# Fitting a minibinder to a helical patch on a Nocardioides NUDIX protein

How do you grip a surface that offers so few handles? This site, on a NUDIX domain-containing protein from Nocardioides, is a largely helical patch rich in leucine, alanine and glycine, with a few arginines around it. A binder has to cover its greasy side chains while accommodating nearby charges and exposed backbone.

The target sequence is: MSADGIGAVACYLLIDQRGAILLQERDEGAPRYPNQWSMPGGQVEPGETPEQAAYRETTEETEVVLPQGALSLWHQERRTVPGVGEVDYHLFTSGVTLTDADITCHEGRQIVFVLPARLGELDLTESTRHFLGLLLASERYAALTGS

The starting design, a 77-residue minibinder, is: SIFDLVREFFEREFGNDRYRIRFERRSERELAVEVFDARTNEIKYAFYFPLEGTRLAGFATDERILERVLRFARRRQ

Co-folded model of the target and the binder:
Amino acid sequence: MSADGIGAVACYLLIDQRGAILLQERDEGAPRYPNQWSMPGGQVEPGETPEQAAYRETTEETEVVLPQGALSLWHQERRTVPGVGEVDYHLFTSGVTLTDADITCHEGRQIVFVLPARLGELDLTESTRHFLGLLLASERYAALTGS
Amino acid sequence: SIFDLVREFFEREFGNDRYRIRFERRSERELAVEVFDARTNEIKYAFYFPLEGTRLAGFATDERILERVLRFARRRQ
Repeated sequence: MSADGIGAVACYLLIDQRGAILLQERDEGAPRYPNQWSMPGGQVEPGETPEQAAYRETTEETEVVLPQGALSLWHQERRTVPGVGEVDYHLFTSGVTLTDADITCHEGRQIVFVLPARLGELDLTESTRHFLGLLLASERYAALTGS
Repeated sequence: SIFDLVREFFEREFGNDRYRIRFERRSERELAVEVFDARTNEIKYAFYFPLEGTRLAGFATDERILERVLRFARRRQ
């Protein structure tokens, strides 16, 4: 429904029982932000809702098949991304019992669970830092981690 | 406590009519802080402070303010 040239992106934020967040390290060949860490996800395709995109991207990038209803929309925000323009982010969360061993990486160098205390060690994209800061302080994150 | 120091920092830095501060003590080991613009009620900054053992760690939307909070708390431990 965005008719003004804004790209729609759906991200899946899987949070394990430790409170670690599934993140992607982009490889050297990435067209944008090589070697930086970002939220996993992708563009919403024609005919697709952002929720459908989030489920599709989860399976395509990790081989994880989430049960219907596992993903819940947490946050939507439009941001100006240098070199891209306006991006309409749709961020979905799910609490999971998965571990790194359950993730088959099909996009980037690796896709792994990262504990909040270790986030400062990563070279995060600017958007990822912004949204992870909001997430960790949010009621959604507190509820998912039993905080 | 170390979280009392964090609260003190935020009250000194943002305790005025331009901001509204939400402190959420999630456990003995976790504190979340949101700073809102008082007029628009939009979030300006968000912070998450876990303890790793006895050491205060943190992550935030704004790295410079985070560094200042952590330095403030460290100097007064």

Every structure here is a computer model, and every outcome is predicted from those models rather than measured. The binder begins with its strands facing the site. Each step mutates the binder and compares the result with the best design so far.

1. Do lysine in place of Glu34, glutamate in place of Ala46 and leucine in place of Phe59 leave affinity intact? No, predicted affinity drops sharply. Glu34 only grazes the target's Ala137, but Ala46 rests on Leu134, and Phe59 nestles among Leu119, Leu124, Arg129, Leu132, Gly133 and Leu136. The variant has no reliable pose. A charge beside a leucine and a smaller side chain in that hollow are both plausible culprits.

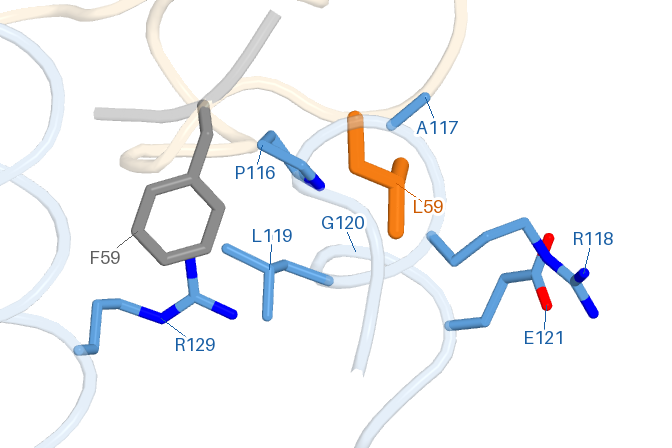
Leucine in place of Phe59, overlaid on the earlier pose near the target's Leu119 and Arg129, with the old side chain gray, the new one orange and target residues blue. The close-ups each come from a single predicted structure, whose polar contacts are dashed; the text follows the consensus of the predictions, so the two can differ.

2. With valine in place of Ile43 and phenylalanine in place of Tyr48, how well does the binder bind? Probably far less well, by the prediction. Ile43 packs against the target's Leu134, and Tyr48 against Pro116 and Leu136. Neither replacement keeps a steady contact, the binder shifts, and its Glu30 loses a hydrogen bond to the target's Ser147. The contacts do not explain why trimming just a methyl and a hydroxyl costs so much.

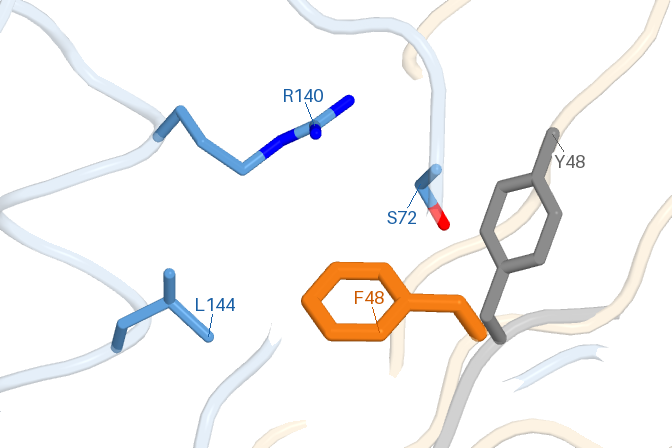
Phenylalanine in place of Tyr48, with the old binder overlaid on the new pose, near the target's Ser72, Arg140 and Leu144.

3. Is the variant with alanine in place of Val33 and tryptophan in place of Ala46 an upgrade or a downgrade? A steep downgrade in predicted binding. Val33, on the second strand, only brushes the target's Ala137, while Ala46, on the third, meets Leu134. No dependable complex emerges. Tryptophan may be too large for a space that suits a methyl group, though shrinking Val33 could also loosen the binder's fold.

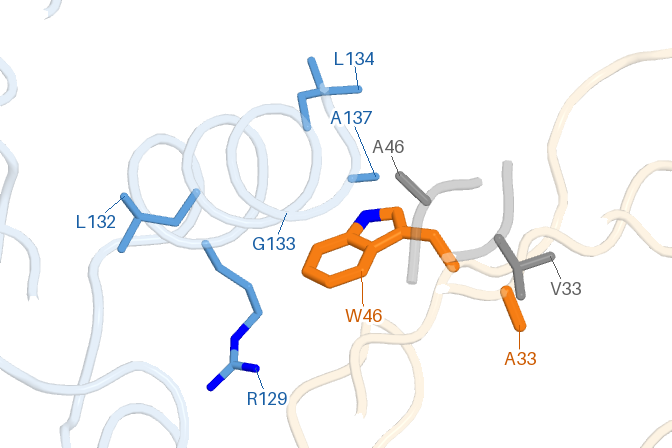
Tryptophan in place of Ala46 and alanine in place of Val33, near the target's Gly133, Leu134 and Ala137.

4. What happens to predicted affinity with serine in place of Arg26, phenylalanine in place of Ala32 and alanine in place of Phe59? It falls a long way. Arg26, on the first strand, hydrogen-bonds to the backbone of the target's Leu136, Ala137 and Ser138, a reach that serine lacks. Ala32 sits against Ala137, where a ring may not fit, and alanine leaves Phe59's hollow mostly empty. The pose becomes uncertain, and any of these could be why.

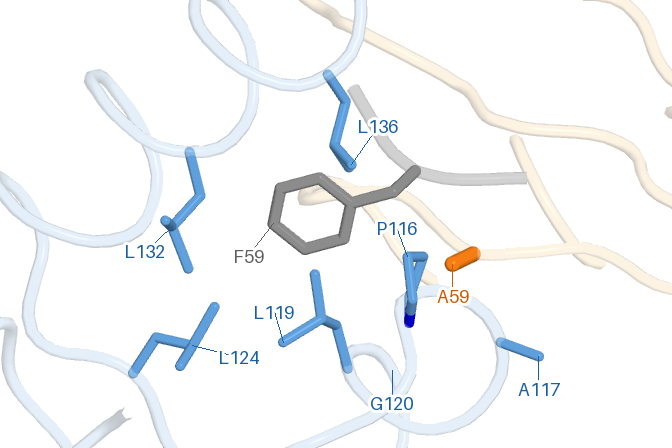
Alanine in place of Phe59, near the target's Leu119, Leu124, Leu132 and Leu136.

5. Can a variant with glycine in place of Ala46, asparagine in place of Phe59 and isoleucine in place of Thr61 out-bind the best design so far? No, it is predicted to fall far short. The original residues cover the target's leucine-rich face, with Thr61 reaching from a loop to His130, Gly133 and Leu134. The variant finds no convincing placement. Glycine removes a packing methyl and tends to weaken strands, while asparagine offers a polar amide to greasy neighbors.

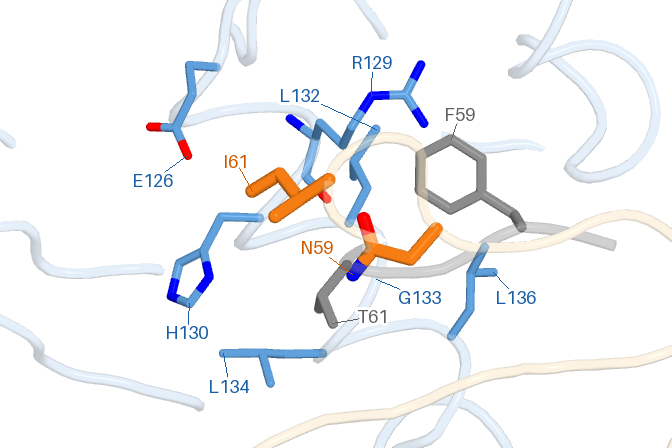
Asparagine in place of Phe59 and isoleucine in place of Thr61, overlaid on the earlier pose near the target's His130, Gly133 and Leu134.

6. Does affinity survive asparagine in place of Arg26, threonine in place of Ala32 and valine in place of Ile43? No, computed affinity plunges. The original residues hold the target around Ala137 and Leu134, and the variant cannot be placed with confidence. Asparagine can donate hydrogen bonds, but is probably too short to reproduce Arg26's, and threonine adds branching where Ala32 meets the target. Their effects cannot be separated.

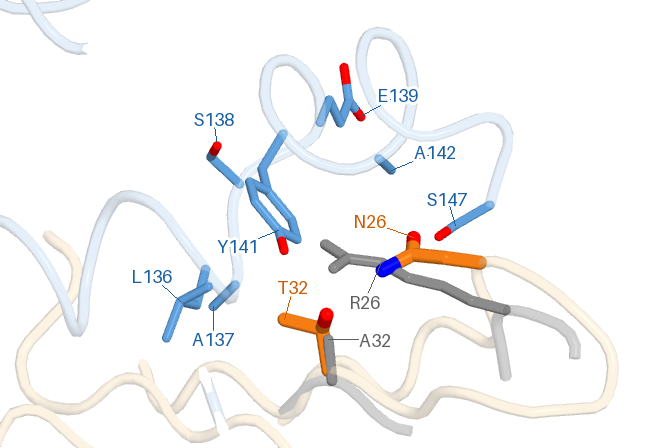
Asparagine in place of Arg26 and threonine in place of Ala32, overlaid on the earlier pose near the target's Leu136, Ala137 and Ser138.

7. How well does the binder bind with tryptophan in place of Arg22 and isoleucine in place of Ala32? Much less well, the model suggests. Arg22's hydrogen bond to the backbone of the target's Ala137 disappears, and tryptophan finds no lasting contact. Ile32 still touches Ala137, and the binder's Pro50 picks up Ala117. But packing is lost between Arg26 and Ala137, Ala46 and Leu134, and Thr61 and His130, as though added bulk props the surfaces apart.

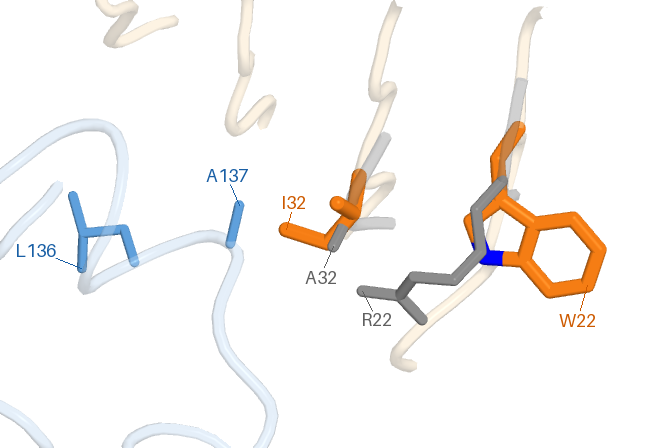
Isoleucine in place of Ala32 and tryptophan in place of Arg22, near the target's Leu136 and Ala137.

8. Do phenylalanine in place of Ala46 and tyrosine in place of Phe59 make an upgrade or a downgrade? A large predicted downgrade. Ala46's contact with the target's Leu134 and Phe59's seat among the leucines give way to an unresolved pose. Tyrosine keeps the ring, but its hydroxyl needs room and a polar partner. Phenylalanine at position 46 could also crowd the interface by itself.

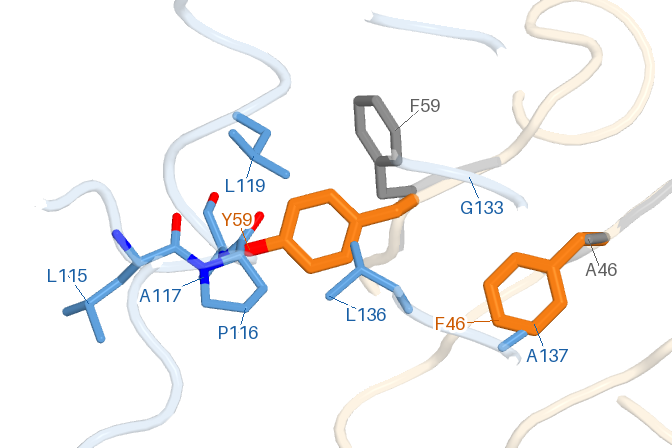
Tyrosine in place of Phe59 and phenylalanine in place of Ala46, overlaid on the earlier pose near the target's Leu119, Gly133 and Leu136.

9. How does predicted affinity respond to lysine in place of Arg22 and glutamate in place of Ala32? It falls steeply. Both original residues contact the target's Ala137, and the variant has no trustworthy pose. Lysine keeps the positive charge but lacks arginine's broad hydrogen-bonding group. Glutamate brings bulk and charge to a close nonpolar contact, which is likely costly.

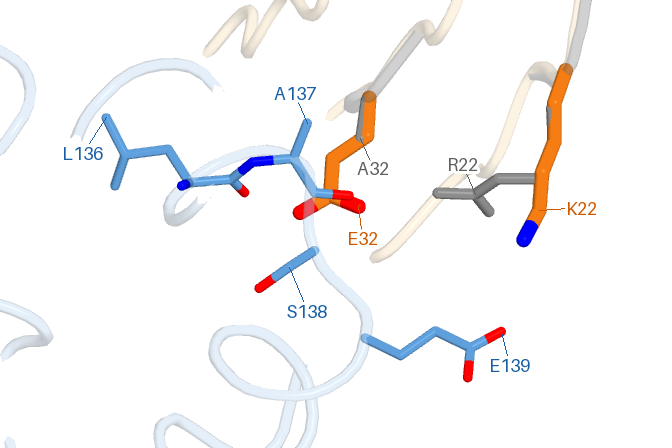
Glutamate in place of Ala32 and lysine in place of Arg22, overlaid on the earlier pose near the target's Ala137 and Glu139.

10. With proline in place of Glu52, tyrosine in place of Phe59 and alanine in place of Thr61, can the variant out-bind the best design so far? No, it trails badly in predicted binding. Glu52 leans on the target's Ala117, while Phe59 and Thr61 meet the helix around Gly133. The model cannot settle on a complex. Tyrosine again falls under suspicion, but proline may distort the third strand, and alanine covers less surface than threonine.

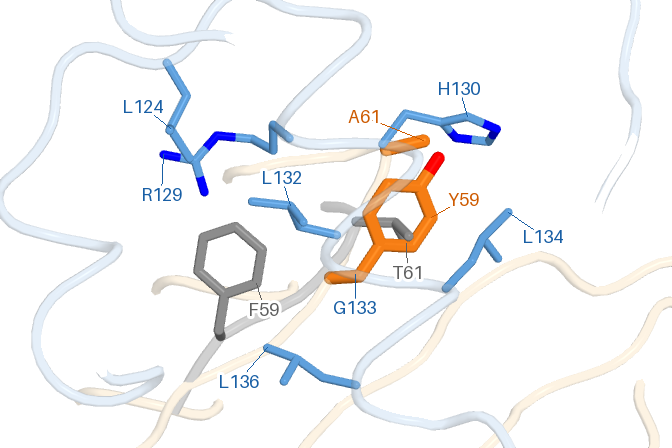
Tyrosine in place of Phe59 and alanine in place of Thr61, overlaid on the earlier pose near the target's His130, Gly133 and Leu134.

11. Do arginine in place of Glu34 and aspartate in place of Glu63 preserve affinity? No, it is expected to drop heavily. Asp63, on the second helix, keeps the salt bridge to the target's Arg129 but loses Glu63's packing against it. Arg34 merely skims Leu136, Tyr141, Ala142 and Ser147. The binder shifts: Arg26 trades its backbone hydrogen bonds to Leu136 and Ala137 for a bond to Ser147, and Glu30 engages Ala117. These new contacts apparently cannot compensate.

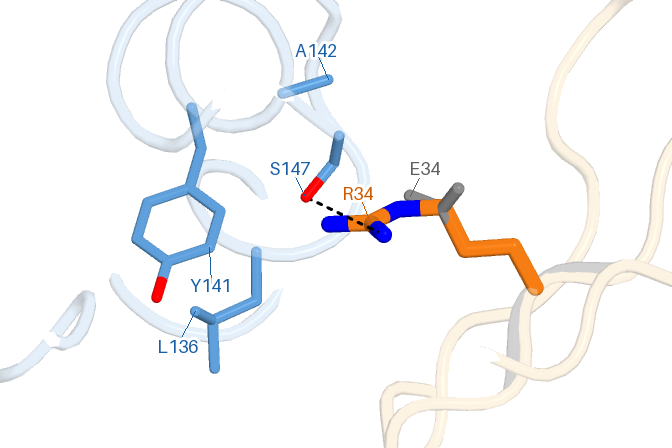
Arginine in place of Glu34, with the old binder overlaid on the new pose, near the target's Leu136, Tyr141, Ala142 and Ser147.

12. After putting leucine in place of Phe59 and valine in place of Glu63, how well does the binder bind? Probably far worse, according to the model. Both original side chains touch the target's Arg129, and no clear pose remains without them. Valine cannot form Glu63's salt bridge, and leucine, though hydrophobic, may not fill the hollow as a flat ring does.

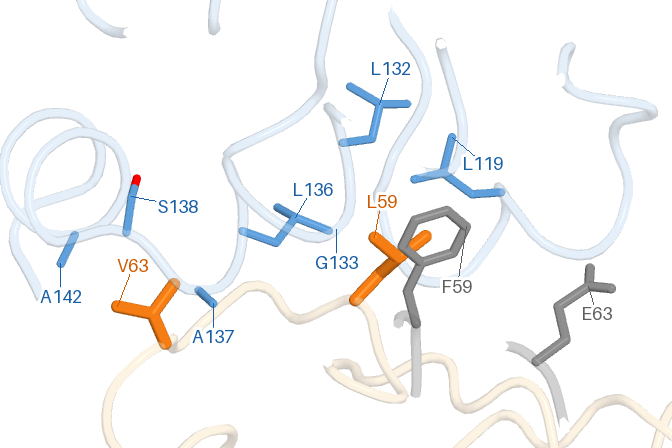
Leucine in place of Phe59 and valine in place of Glu63, with the target's Leu119, Leu132, Gly133 and Leu136.

13. Is the variant with glutamine in place of Glu30, valine in place of Ile43 and valine in place of Ala57 an upgrade or a downgrade? A predicted upgrade, and all three mutations carry forward. Gln30 gives up the hydrogen bond to the target's Ser147, while Val43 keeps the contact with Leu134. Val57, on the fourth strand, reaches Ala117, where alanine had no steady contact. The binder's Pro50 also meets Ala117, and Glu52 gains a salt bridge with Arg118. Better coverage of this edge may explain the gain, though no single mutation can claim it.

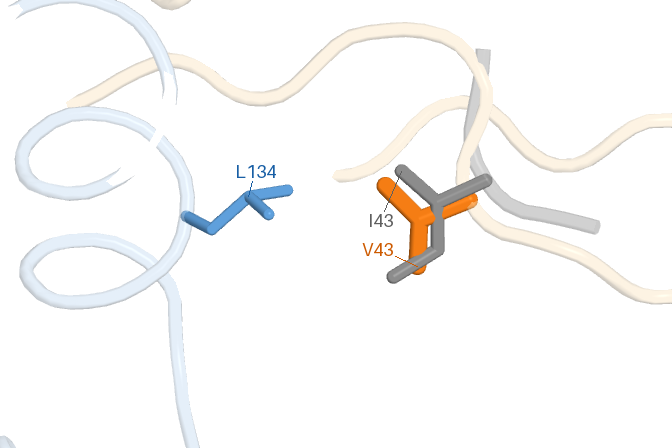
Valine in place of Ile43, beside the target's Leu134.

14. What do aspartate in place of Glu24 and tyrosine in place of Phe72 do to predicted affinity? It rises, and this becomes the best design so far. Glu24, on the first strand, only grazes the target's Ala142, and aspartate has no steady contact. Position 72, on the second helix, makes none before or after. The contacts leave this gain unexplained.

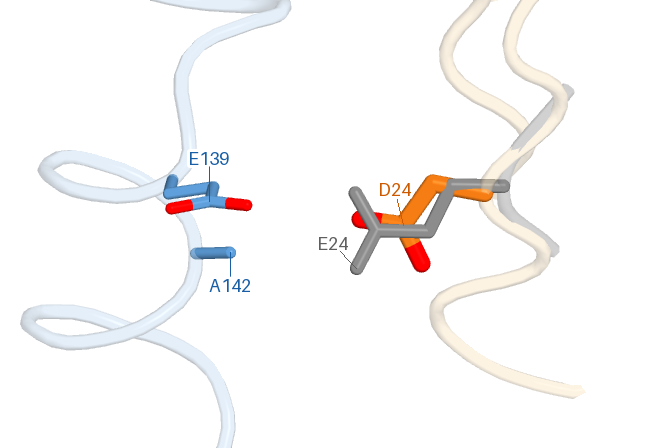
Aspartate in place of Glu24, near the target's Glu139 and Ala142.

15. Can phenylalanine in place of Arg26 and tryptophan in place of Phe47 produce a variant that out-binds the best design so far? No, its predicted binding is far weaker. Arg26 is still bonded to the target's backbone from Leu136 to Ser138, while Phe47 hardly reaches Ala137. The variant has no credible pose. A phenyl ring cannot donate those hydrogen bonds, although the larger tryptophan may also disturb the binder. Neither mutation is kept.

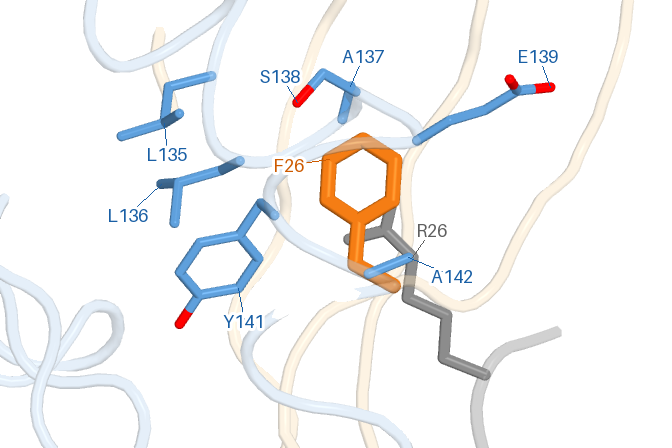
Phenylalanine in place of Arg26, overlaid on the earlier pose near the target's Leu136, Ala137 and Ser138.

16. Is affinity intact with leucine in place of Val43, histidine in place of Phe59 and valine in place of Ala60? No, modelled affinity falls sharply. Val43 touches the target's Leu134, Phe59 fills its hollow, and Ala60 lightly brushes Arg129 and Gly133. The variant's position is uncertain. Histidine's smaller, more polar ring probably suits the leucines poorly, and the other mutations add bulk near the helix.

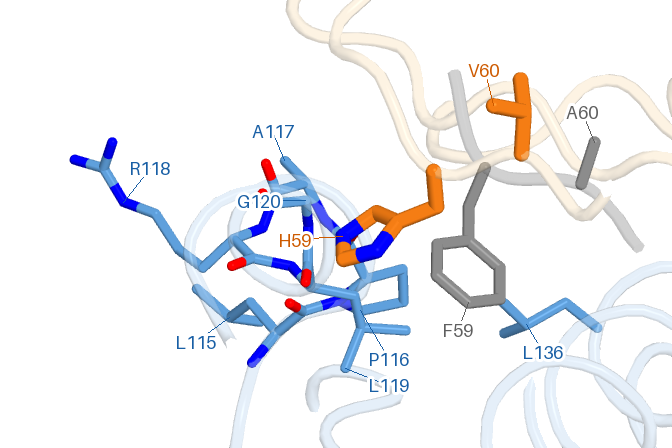
Histidine in place of Phe59 and valine in place of Ala60, overlaid on the earlier pose near the target's Leu119 and Leu136.

17. With phenylalanine in place of Tyr48 and leucine in place of Pro50, how well does the binder bind? Probably better, the prediction says, so both stay. Phe48 retains the target's Pro116 and Leu136 but no longer packs on Tyr141. Leu50 keeps Ala117 and adds Pro116, while Arg26 loses its packing on Ala137. Fuller nonpolar coverage of Pro116 is a plausible explanation. Val43 and Phe48, costly together in step 2, now coexist, so their effect seems to depend on the surrounding sequence.

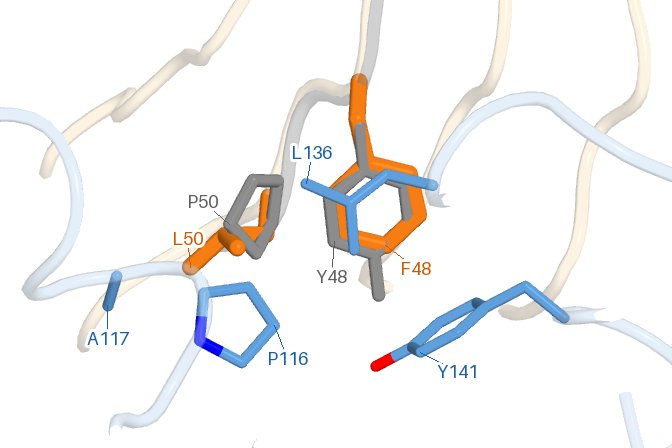
Phenylalanine in place of Tyr48 and leucine in place of Pro50, near the target's Pro116, Ala117, Leu136 and Tyr141.

The best design overall combines the mutations from steps 13, 14 and 17. It is predicted to bind far better than the start, with a confidently modelled interface.

Its sequence is: SIFDLVREFFEREFGNDRYRIRFDRRSERQLAVEVFDARTNEVKYAFFFLLEGTRLVGFATDERILERVLRYARRRQ

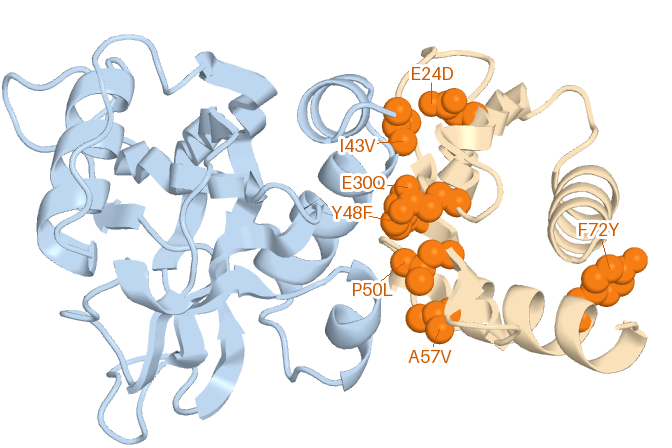
The final complex, with the target pale blue, the binder pale orange and side chains that differ from the start shown as orange spheres.

So what does this target want? The predictions favor phenylalanine at binder position 59, in the hollow lined by the target's Leu119, Leu124, Leu132 and Leu136, and arginine at 26, bonding to the backbone from Leu136 to Ser138. They favor alanine at 32 and 46, against the target's Ala137 and Leu134. Every variant altering any of these positions fares much worse, though always with other mutations present.

Around that center, the models favor nonpolar side chains: the binder's Val43 on Leu134, Phe48 on Pro116 and Leu136, Leu50 on Pro116 and Ala117, and Val57 on Ala117. The binder's Thr61 covers His130, Gly133 and Leu134, and its Glu52 and Glu63 pair with the target's Arg118 and Arg129. The binder's Arg55 sits near the like-charged Arg118, a possible repulsion that no step tests.

The predictions argue against bulk or charge at binder positions 32 and 46, smaller or more polar residues at 59, and anything at 26 that sacrifices arginine's long reach to the target's backbone.